Designing a minibinder against hydroxyacylglutathione hydrolase GloC

The target is bacterial hydroxyacylglutathione hydrolase GloC.

Target sequence: MQVKKFTFNPFQENTFILFDDTKECLIVDAGCYFPEEFVQLKKFIEENDLVPQKLISTHSHLDHVFGNHIVTKELKLQLGIHPEDEQTLKMLKTTADLYQVPNVFESPEPDFYFEHGDTIKFGKSELEVRFVPGHAPGHVVFVDHKDSLVINGDCLFAGSIGRTDLPGGDHATLLKSIQEQLFTLPDEYVVYCGHGPETTVGDEKRTNPFF

Starting binder sequence: MRRKTRAERLFERNAEEQFREIRPLLEKIFSEEELEELREALRGTAFLGAMNPRAFRRYQRLLAKAVKALDPEEERRLFELGRKYADKDFAEAR

The two are predicted to dock like this:
């Protein structure tokens, strides 16, 4: 599979399109916020003749779900999350008001759920879902073993880890999740992060200051 | 420059209280300049951190330095205090 990254919204959140040679694709963490950002996403889909299948989230912090309403409506997609992520998704408007982020639209309710150990399929590709709480209570990662990559959200970063001081966060839990679910992947796996650049499992095992 | 809201003043007060509680853990590790940088980073992340990725990255860099120097009990205490003040912010801003 191929990974297209877009960096959206004032939080510089990474939205991903995952696609293969069948042209089927998944959209991960719809962070489009400014009107031109959805236009960019739609233009990439159209120019590459991609066929979106579903919208899925690593977790539902506001910056990862700003665009849920427009992506699901305009592309006619079902939304999937982990069941433990539902409270975070429901807090979207409350959190936006707290941080004084204007022009935030409610997310649609999820249409389907996935849990640890589930497989999400599109085209000839498949993703293993792994549950990795600590940054958010319903946080998951999506692992592609065929191409040795993981869509990690805000669990692990190049040289850092996700914050754990938001509601439902816990530092010890996040460290455990990374050690059990990410650092058990082969070293060559590329980690695509919810913010910032890619890294690898091997690099972070060797150099991440939190381990 | 606009007037600060009640929520902004609350978050800034809680960030100052958090800094006062974490300072004893870090003053043996950080210079006075670094302590002031941390204090300002905490204030920047307390209210507009979600809108200010540079302030958040600065806070995370300082936190990574602290974690490398603290023993496990001190590290746990640092993050317990972070969670305490985050919970206080959300409870009081409601």
């Amino acid at each position: 599979m191929q990974v297209k990254k877009f960096t959206f919204n004032p939080f510089q959140e990474n939205t991903f399109i995952l696609f293969d040679d069948t042209k089927e694709c998944l959209i991960v963490d719809a962070g489009c916020y400014f009107p031109e950002e959805f236009v960019q996403l739609k233009k990439f889909i159209e120019e590459n003749d991609l066929v979106p299948q579903k919208l899925i989230s690593t977790h539902s912090h506001l910056d990862h779900v700003f665009g849920n309403h427009i992506v699901t409506k305009e592309l006619k997609l079902q939304l999937g999350i982990h069941p433990e992520d539902e409270q975070t998704l429901k807090m979207l408007k409350t959190t936006a008001d707290l941080y004084q982020v204007p022009n935030v639209f409610e997310s649609p309710e999820p249409d389907f759920y996935f849990e640890h150990g589930d497989t999400i399929k599109f085209g000839k590709s498949e993703l293993e879902v792994r549950f990795v709480p600590g940054h958010a209570p319903g946080h998951v990662v999506f692992v592609d073993h065929k191409d040795s990559l993981v869509i990690n959200g805000d669990c692990l970063f190049a040289g850092s880890i996700g914050r754990t001081d938001l509601p439902g966060g816990d530092h010890a839990t996040l460290l455990k999740s990374i050690q059990e679910q990410l650092f058990t992947l082969p070293d060559e796996y590329v980690v695509y992060c919810g913010h910032g650049p890619e890294t690898t499992v091997g690099d972070e095992k060797r150099t991440n200051p939190f381990f | 420059m606009r007037r600060k809201t009640r929520a902004e003043r609350l978050f800034e007060r809680n960030a100052e209280e958090q800094f006062r509680e974490i300072r004893p853990l870090l003053e043996k590790i950080f210079s006075e300049e670094e302590l002031e940088e941390l204090r300002e980073a905490l204030r920047g992340t307390a209210f507009l951190g979600a809108m200010n990725p540079r302030a958040f990255r600065r806070y995370q860099r300082l936190l990574a330095k602290a974690v490398k120097a603290l023993d496990p009990e001190e590290e746990r205490r640092l993050f317990e205090l972070g969670r305490k003040y985050a919970d206080k912010d959300f409870a009081e801003a409601r």

All structures and binding effects here are computed predictions, not measurements.

1. What happens when binder helix 3 takes P to R at position 53 and F to L at position 56? Prediction: Binding is expected to be much stronger, and this candidate becomes the baseline. R53 keeps proline's contact with target Q12 and also reaches H195, while L56, like phenylalanine, rests against target R163. Binder A86 gains target L166, and binder Q60 loses its hydrogen bond to target S160. Arginine's reach may help, but the replacements cannot be credited separately.

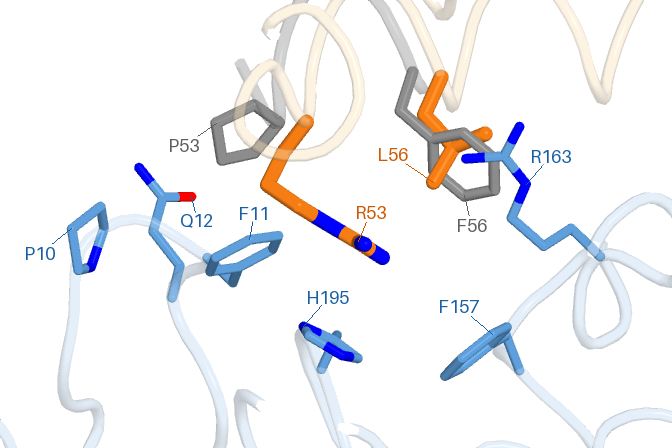
P to R at position 53 and F to L at position 56, with old side chains gray, new ones orange, and target Q12, R163 and H195 blue. The close-ups each come from a single predicted structure, whose polar contacts are dashed; a bond that most other predictions lack is treated as absent in the text.

2. What about T to S at position 5, in a loop, with F to I at position 90, in helix 4? Prediction: The candidate ranks lower than the baseline. Serine loses threonine's hydrogen bond to target Q100, and isoleucine keeps target P167 but no longer reaches L98. Contacts with target R163 and D165 also lapse, and new packing around target Y99 apparently does not compensate.

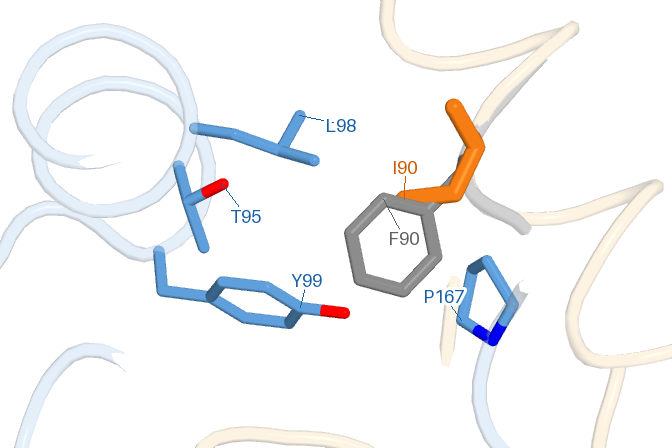
F to I at position 90, with target L98, Y99 and P167.

3. Suppose F to I at position 90 comes instead with E to S at position 75, also in helix 4? Prediction: This pair underperforms badly in silico. No reliable bound structure emerges, so only the old contacts offer clues. Binder E75 hydrogen-bonds to target H171, which serine may be too short to reach, and binder F90 spans target L98 and P167.

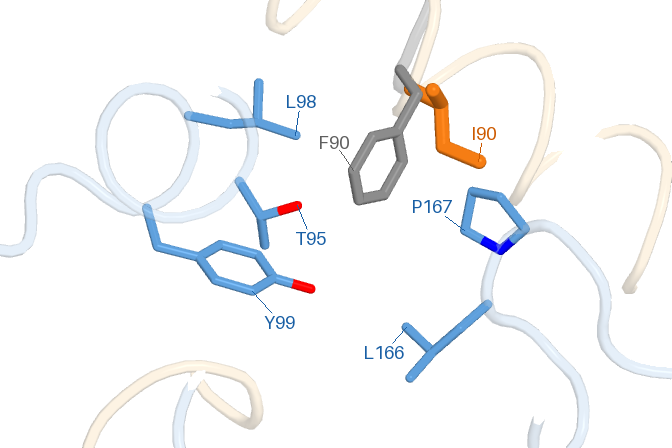
F to I at position 90, overlaid on the baseline pose beside target L98 and P167.

4. How does a binder loop respond to L to P at position 48 and M to F at position 51? Prediction: Modelled binding is weaker. Proline settles against target Y99, which leucine only grazes, and phenylalanine keeps methionine's contacts with target P10, F11 and V101. These contacts do not explain the decline.

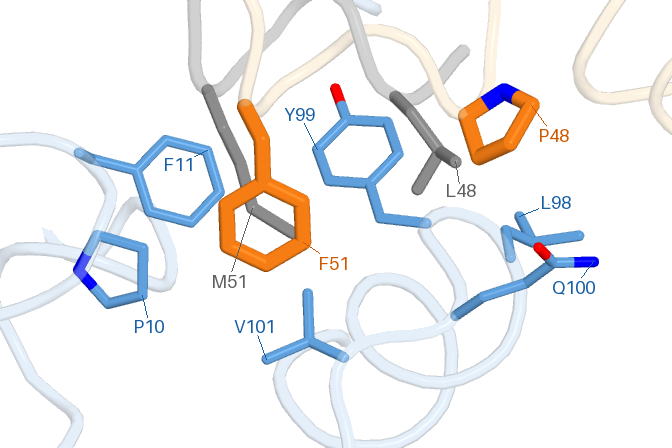
L to P at position 48 and M to F at position 51, with target P10, F11, Y99 and V101.

5. What follows from R to E at position 83 and F to M at position 90, both in helix 4? Prediction: The replacements are predicted to impair binding. Arginine's salt bridge with target D170 gives way to neighbouring negative charges, a likely penalty despite glutamate's hydrogen bond to the backbone of target H171. Methionine retains target P167 but loses L98, which may add to the cost.

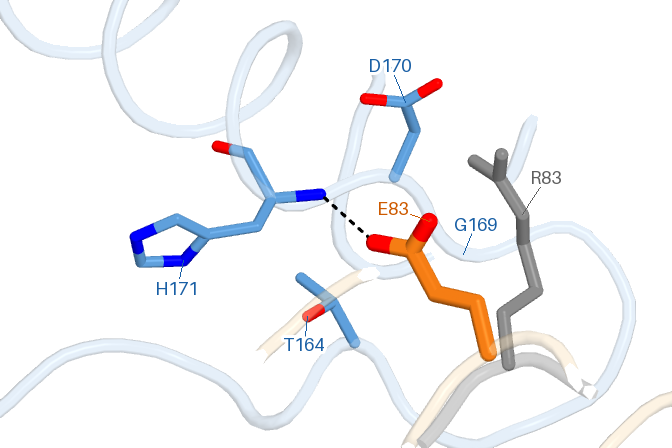
R to E at position 83, with target G169, D170 and H171.

6. Where do E to L at position 75 and D to R at position 87, on that same helix, leave the design? Prediction: It ranks far lower, and its placement on the target is uncertain. Leucine's side chain cannot reproduce glutamate's hydrogen bond to target H171. Binder D87 only brushes target P167, though reversing its charge could matter too.

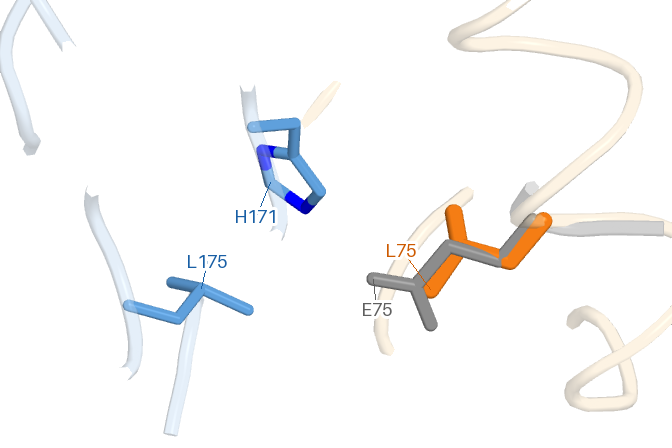
E to L at position 75, overlaid on the baseline pose beside target H171 and L175.

7. What comes of V to I at position 67, in helix 3, and F to S at position 79, in helix 4? Prediction: The candidate is predicted to bind far more weakly, with no dependable pose. In the baseline, V67 lies against target F210 and F79 against target H171. Serine removes a broad aromatic surface, while isoleucine adds bulk that might crowd the fit.

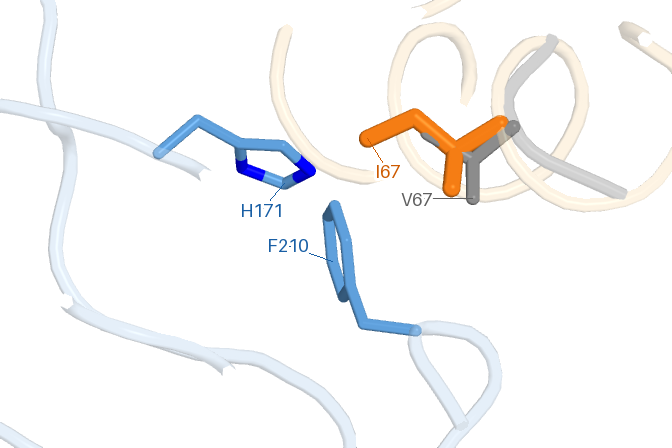
V to I at position 67, overlaid on the baseline pose with target H171 and F210.

8. How does helix 3 fare with A to L at position 64 and K to L at position 68? Prediction: Computed binding is much weaker. Both original residues contact target P209, and alanine also meets F210. The binder now sits differently, with L64 against target V39, K42 and K43, and L68 skimming target K43, E46 and E47. Perhaps the original site cannot accommodate leucine in place of alanine.

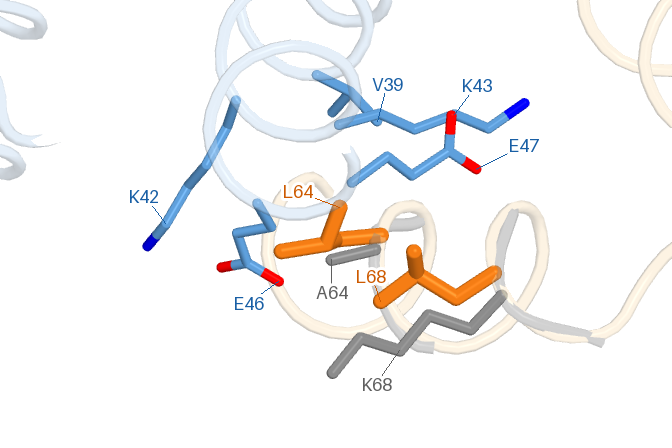
A to L at position 64 and K to L at position 68, with the earlier binder overlaid on the candidate's pose near target V39, K42 and K43.

9. What if F to Y at position 47, in a loop, accompanies F to T at position 79? Prediction: The candidate falls far below the baseline and cannot be placed reliably. Tyrosine adds a hydroxyl to a ring that meets target Q100, and threonine removes the ring beside target H171. The parallel with candidate 7 suggests that binder F79 matters, although neither isolates it.

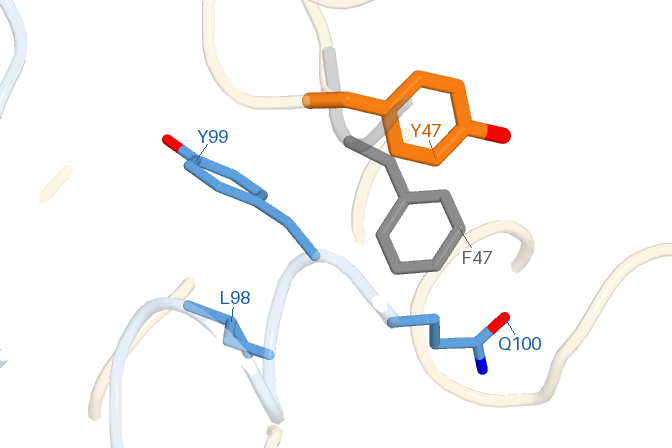
F to Y at position 47, overlaid on the baseline pose beside target Y99 and Q100.

10. What does L to P at position 48 do alongside Y to R at position 59, in helix 3? Prediction: The pair outperforms the baseline in silico, and both replacements carry forward. Tyrosine scarcely reaches target D165, whereas arginine forms a salt bridge with it, despite the nearby positive charge of target R163. Binder P48 meets target Y99, binder F47 moves from target Q100 to Y99, and binder T45 gains a backbone hydrogen bond to target R163. Since P48 also appears in the lower-ranking candidate 4, the salt bridge is a plausible, unproven source of the gain.

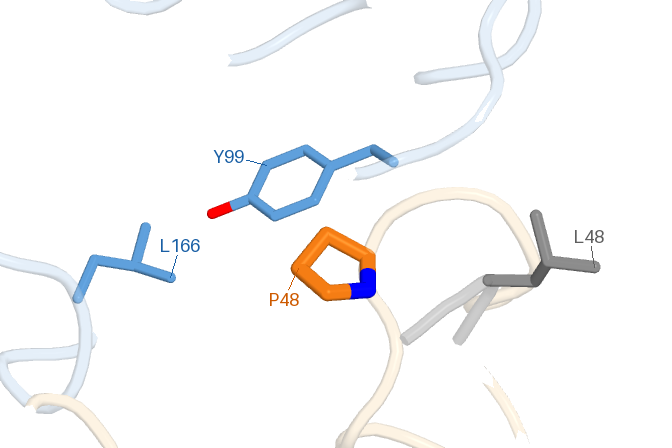
L to P at position 48, with the earlier binder overlaid on the candidate's pose near target Y99 and L166.

11. What is the effect of K to Q at position 68 with F to Y at position 90? Prediction: Expected binding is far weaker, and no trustworthy pose results. Glutamine shortens and neutralizes the side chain beside target P209. Tyrosine brings a polar hydroxyl to a ring that rests on nonpolar target L98 and P167. Either could be responsible.

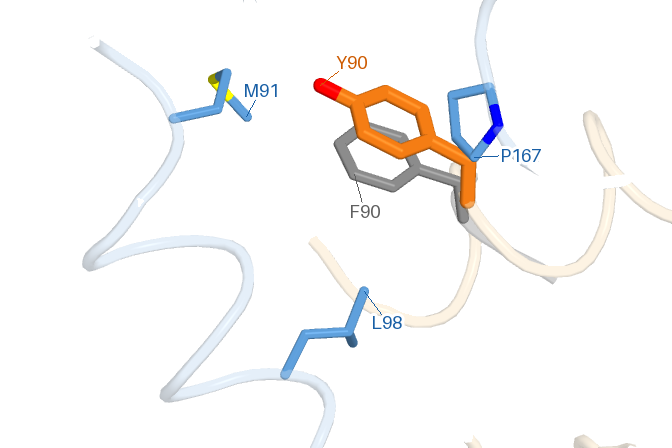
F to Y at position 90, overlaid on the baseline pose beside target M91, L98 and P167.

12. How does L to E at position 56 combine with F to I at position 90? Prediction: The ranking is essentially unchanged, so the baseline stays. Leucine by now only grazes target R163, while glutamate forms a salt bridge with it. Isoleucine again keeps target P167 and loses L98. Helix 3 also gives up its hydrogen bond to target I161 and some packing against F210, so gains and losses may cancel.

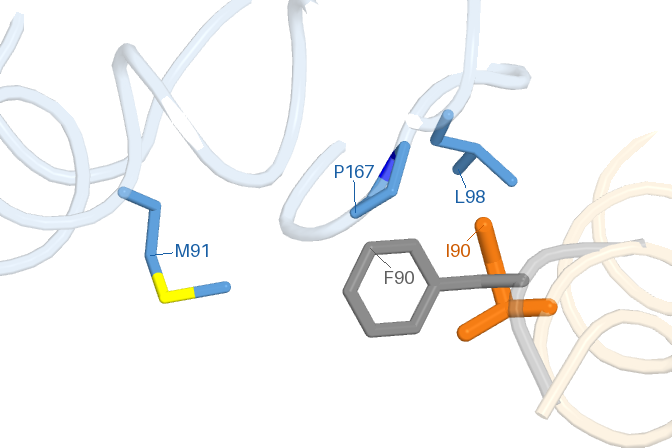
F to I at position 90, with target M91, L98 and P167.

13. What happens with L to N at position 81 and A to G at position 86, both in helix 4? Prediction: The candidate ranks much lower. Position 81 has no lasting target contact before or after. Alanine nestles against target D165 and L166, but the pose shifts and glycine merely brushes target F34. Flexible glycine and the loss of a hydrophobic leucine might unsettle the binder's fold.

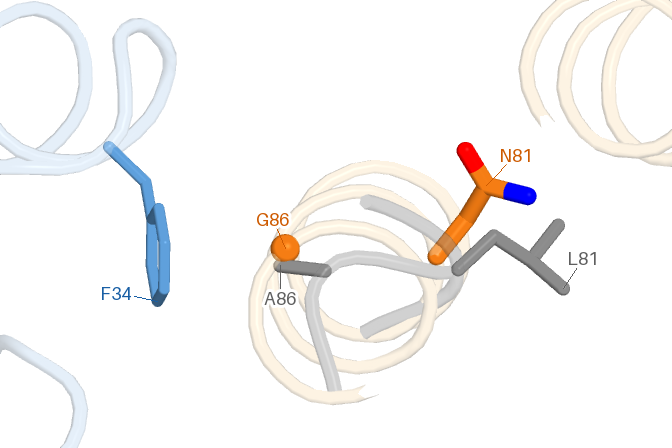
L to N at position 81 and A to G at position 86, with the earlier binder overlaid on the candidate's pose near target F34.

14. And R to L at position 59 with R to Q at position 94, at the binder's end? Prediction: Together they are predicted to impair binding severely, leaving the pose unresolved. Leucine cannot form arginine's salt bridge with target D165. Binder R94 has only a glancing contact with target M91, making position 59 the likelier cause.

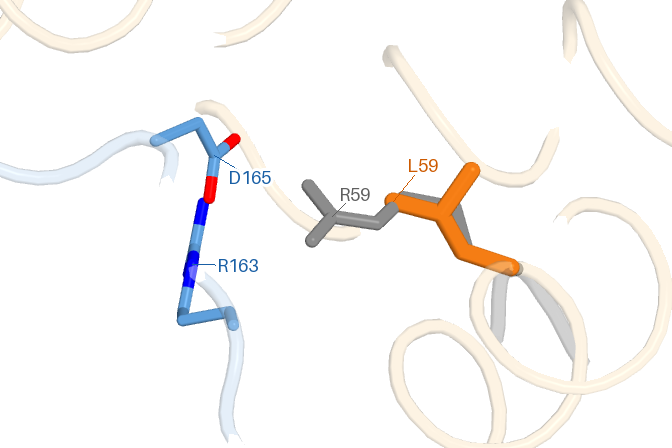
R to L at position 59, overlaid on the baseline pose beside target R163 and D165.

15. What results from P to Y at position 48 and K to I at position 68? Prediction: The candidate underperforms heavily in silico, without a convincing bound structure. In the baseline, proline meets target Y99 and lysine meets target P209. Tyrosine may reshape the loop, and branched isoleucine may fit less well than flexible lysine.

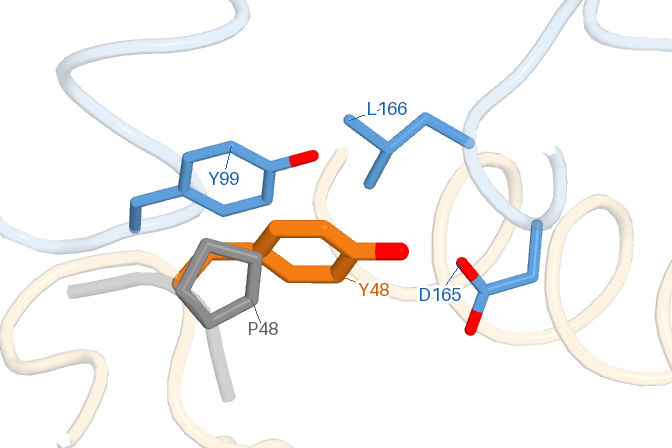
P to Y at position 48, overlaid on the baseline pose beside target Y99, D165 and L166.

The best design is candidate 10, which ranks far higher than the start and has a confidently predicted interface. It carries L to P at position 48, P to R at position 53, F to L at position 56 and Y to R at position 59.

Final binder sequence: MRRKTRAERLFERNAEEQFREIRPLLEKIFSEEELEELREALRGTAFPGAMNRRALRRRQRLLAKAVKALDPEEERRLFELGRKYADKDFAEAR

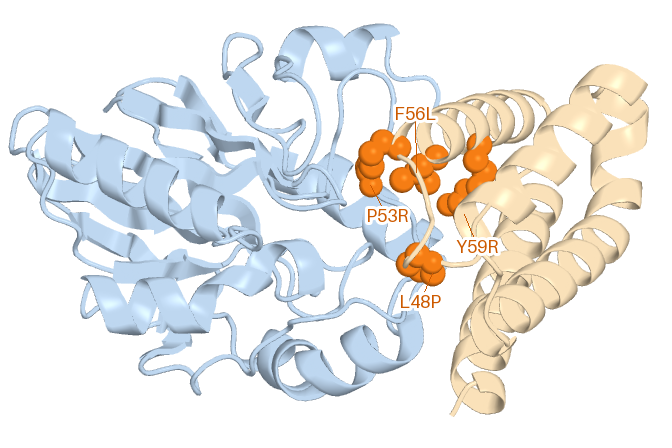
The whole final complex, with the target pale blue, the binder pale orange and side chains that differ from the start as orange spheres.

Because replacements come in pairs, the target's preferences at single positions remain inferences. The predictions favor long, positive side chains at binder positions 53, 59 and 83, reaching target H195, D165 and D170 respectively. Around target H171, they favor a hydrogen-bonding glutamate at binder position 75 and an aromatic ring at 79. Packing supplies much of the rest: binder F47 and P48 on target Y99, binder F90 across target L98 and P167, and binder L63, A64, V67 and K68 along target P209 and F210.

They also favor keeping alanine at binder positions 64 and 86 and lysine at 68, while avoiding a negative charge at 83, small polar residues at 79, and side chains at 90 that give up target L98 or add a hydroxyl.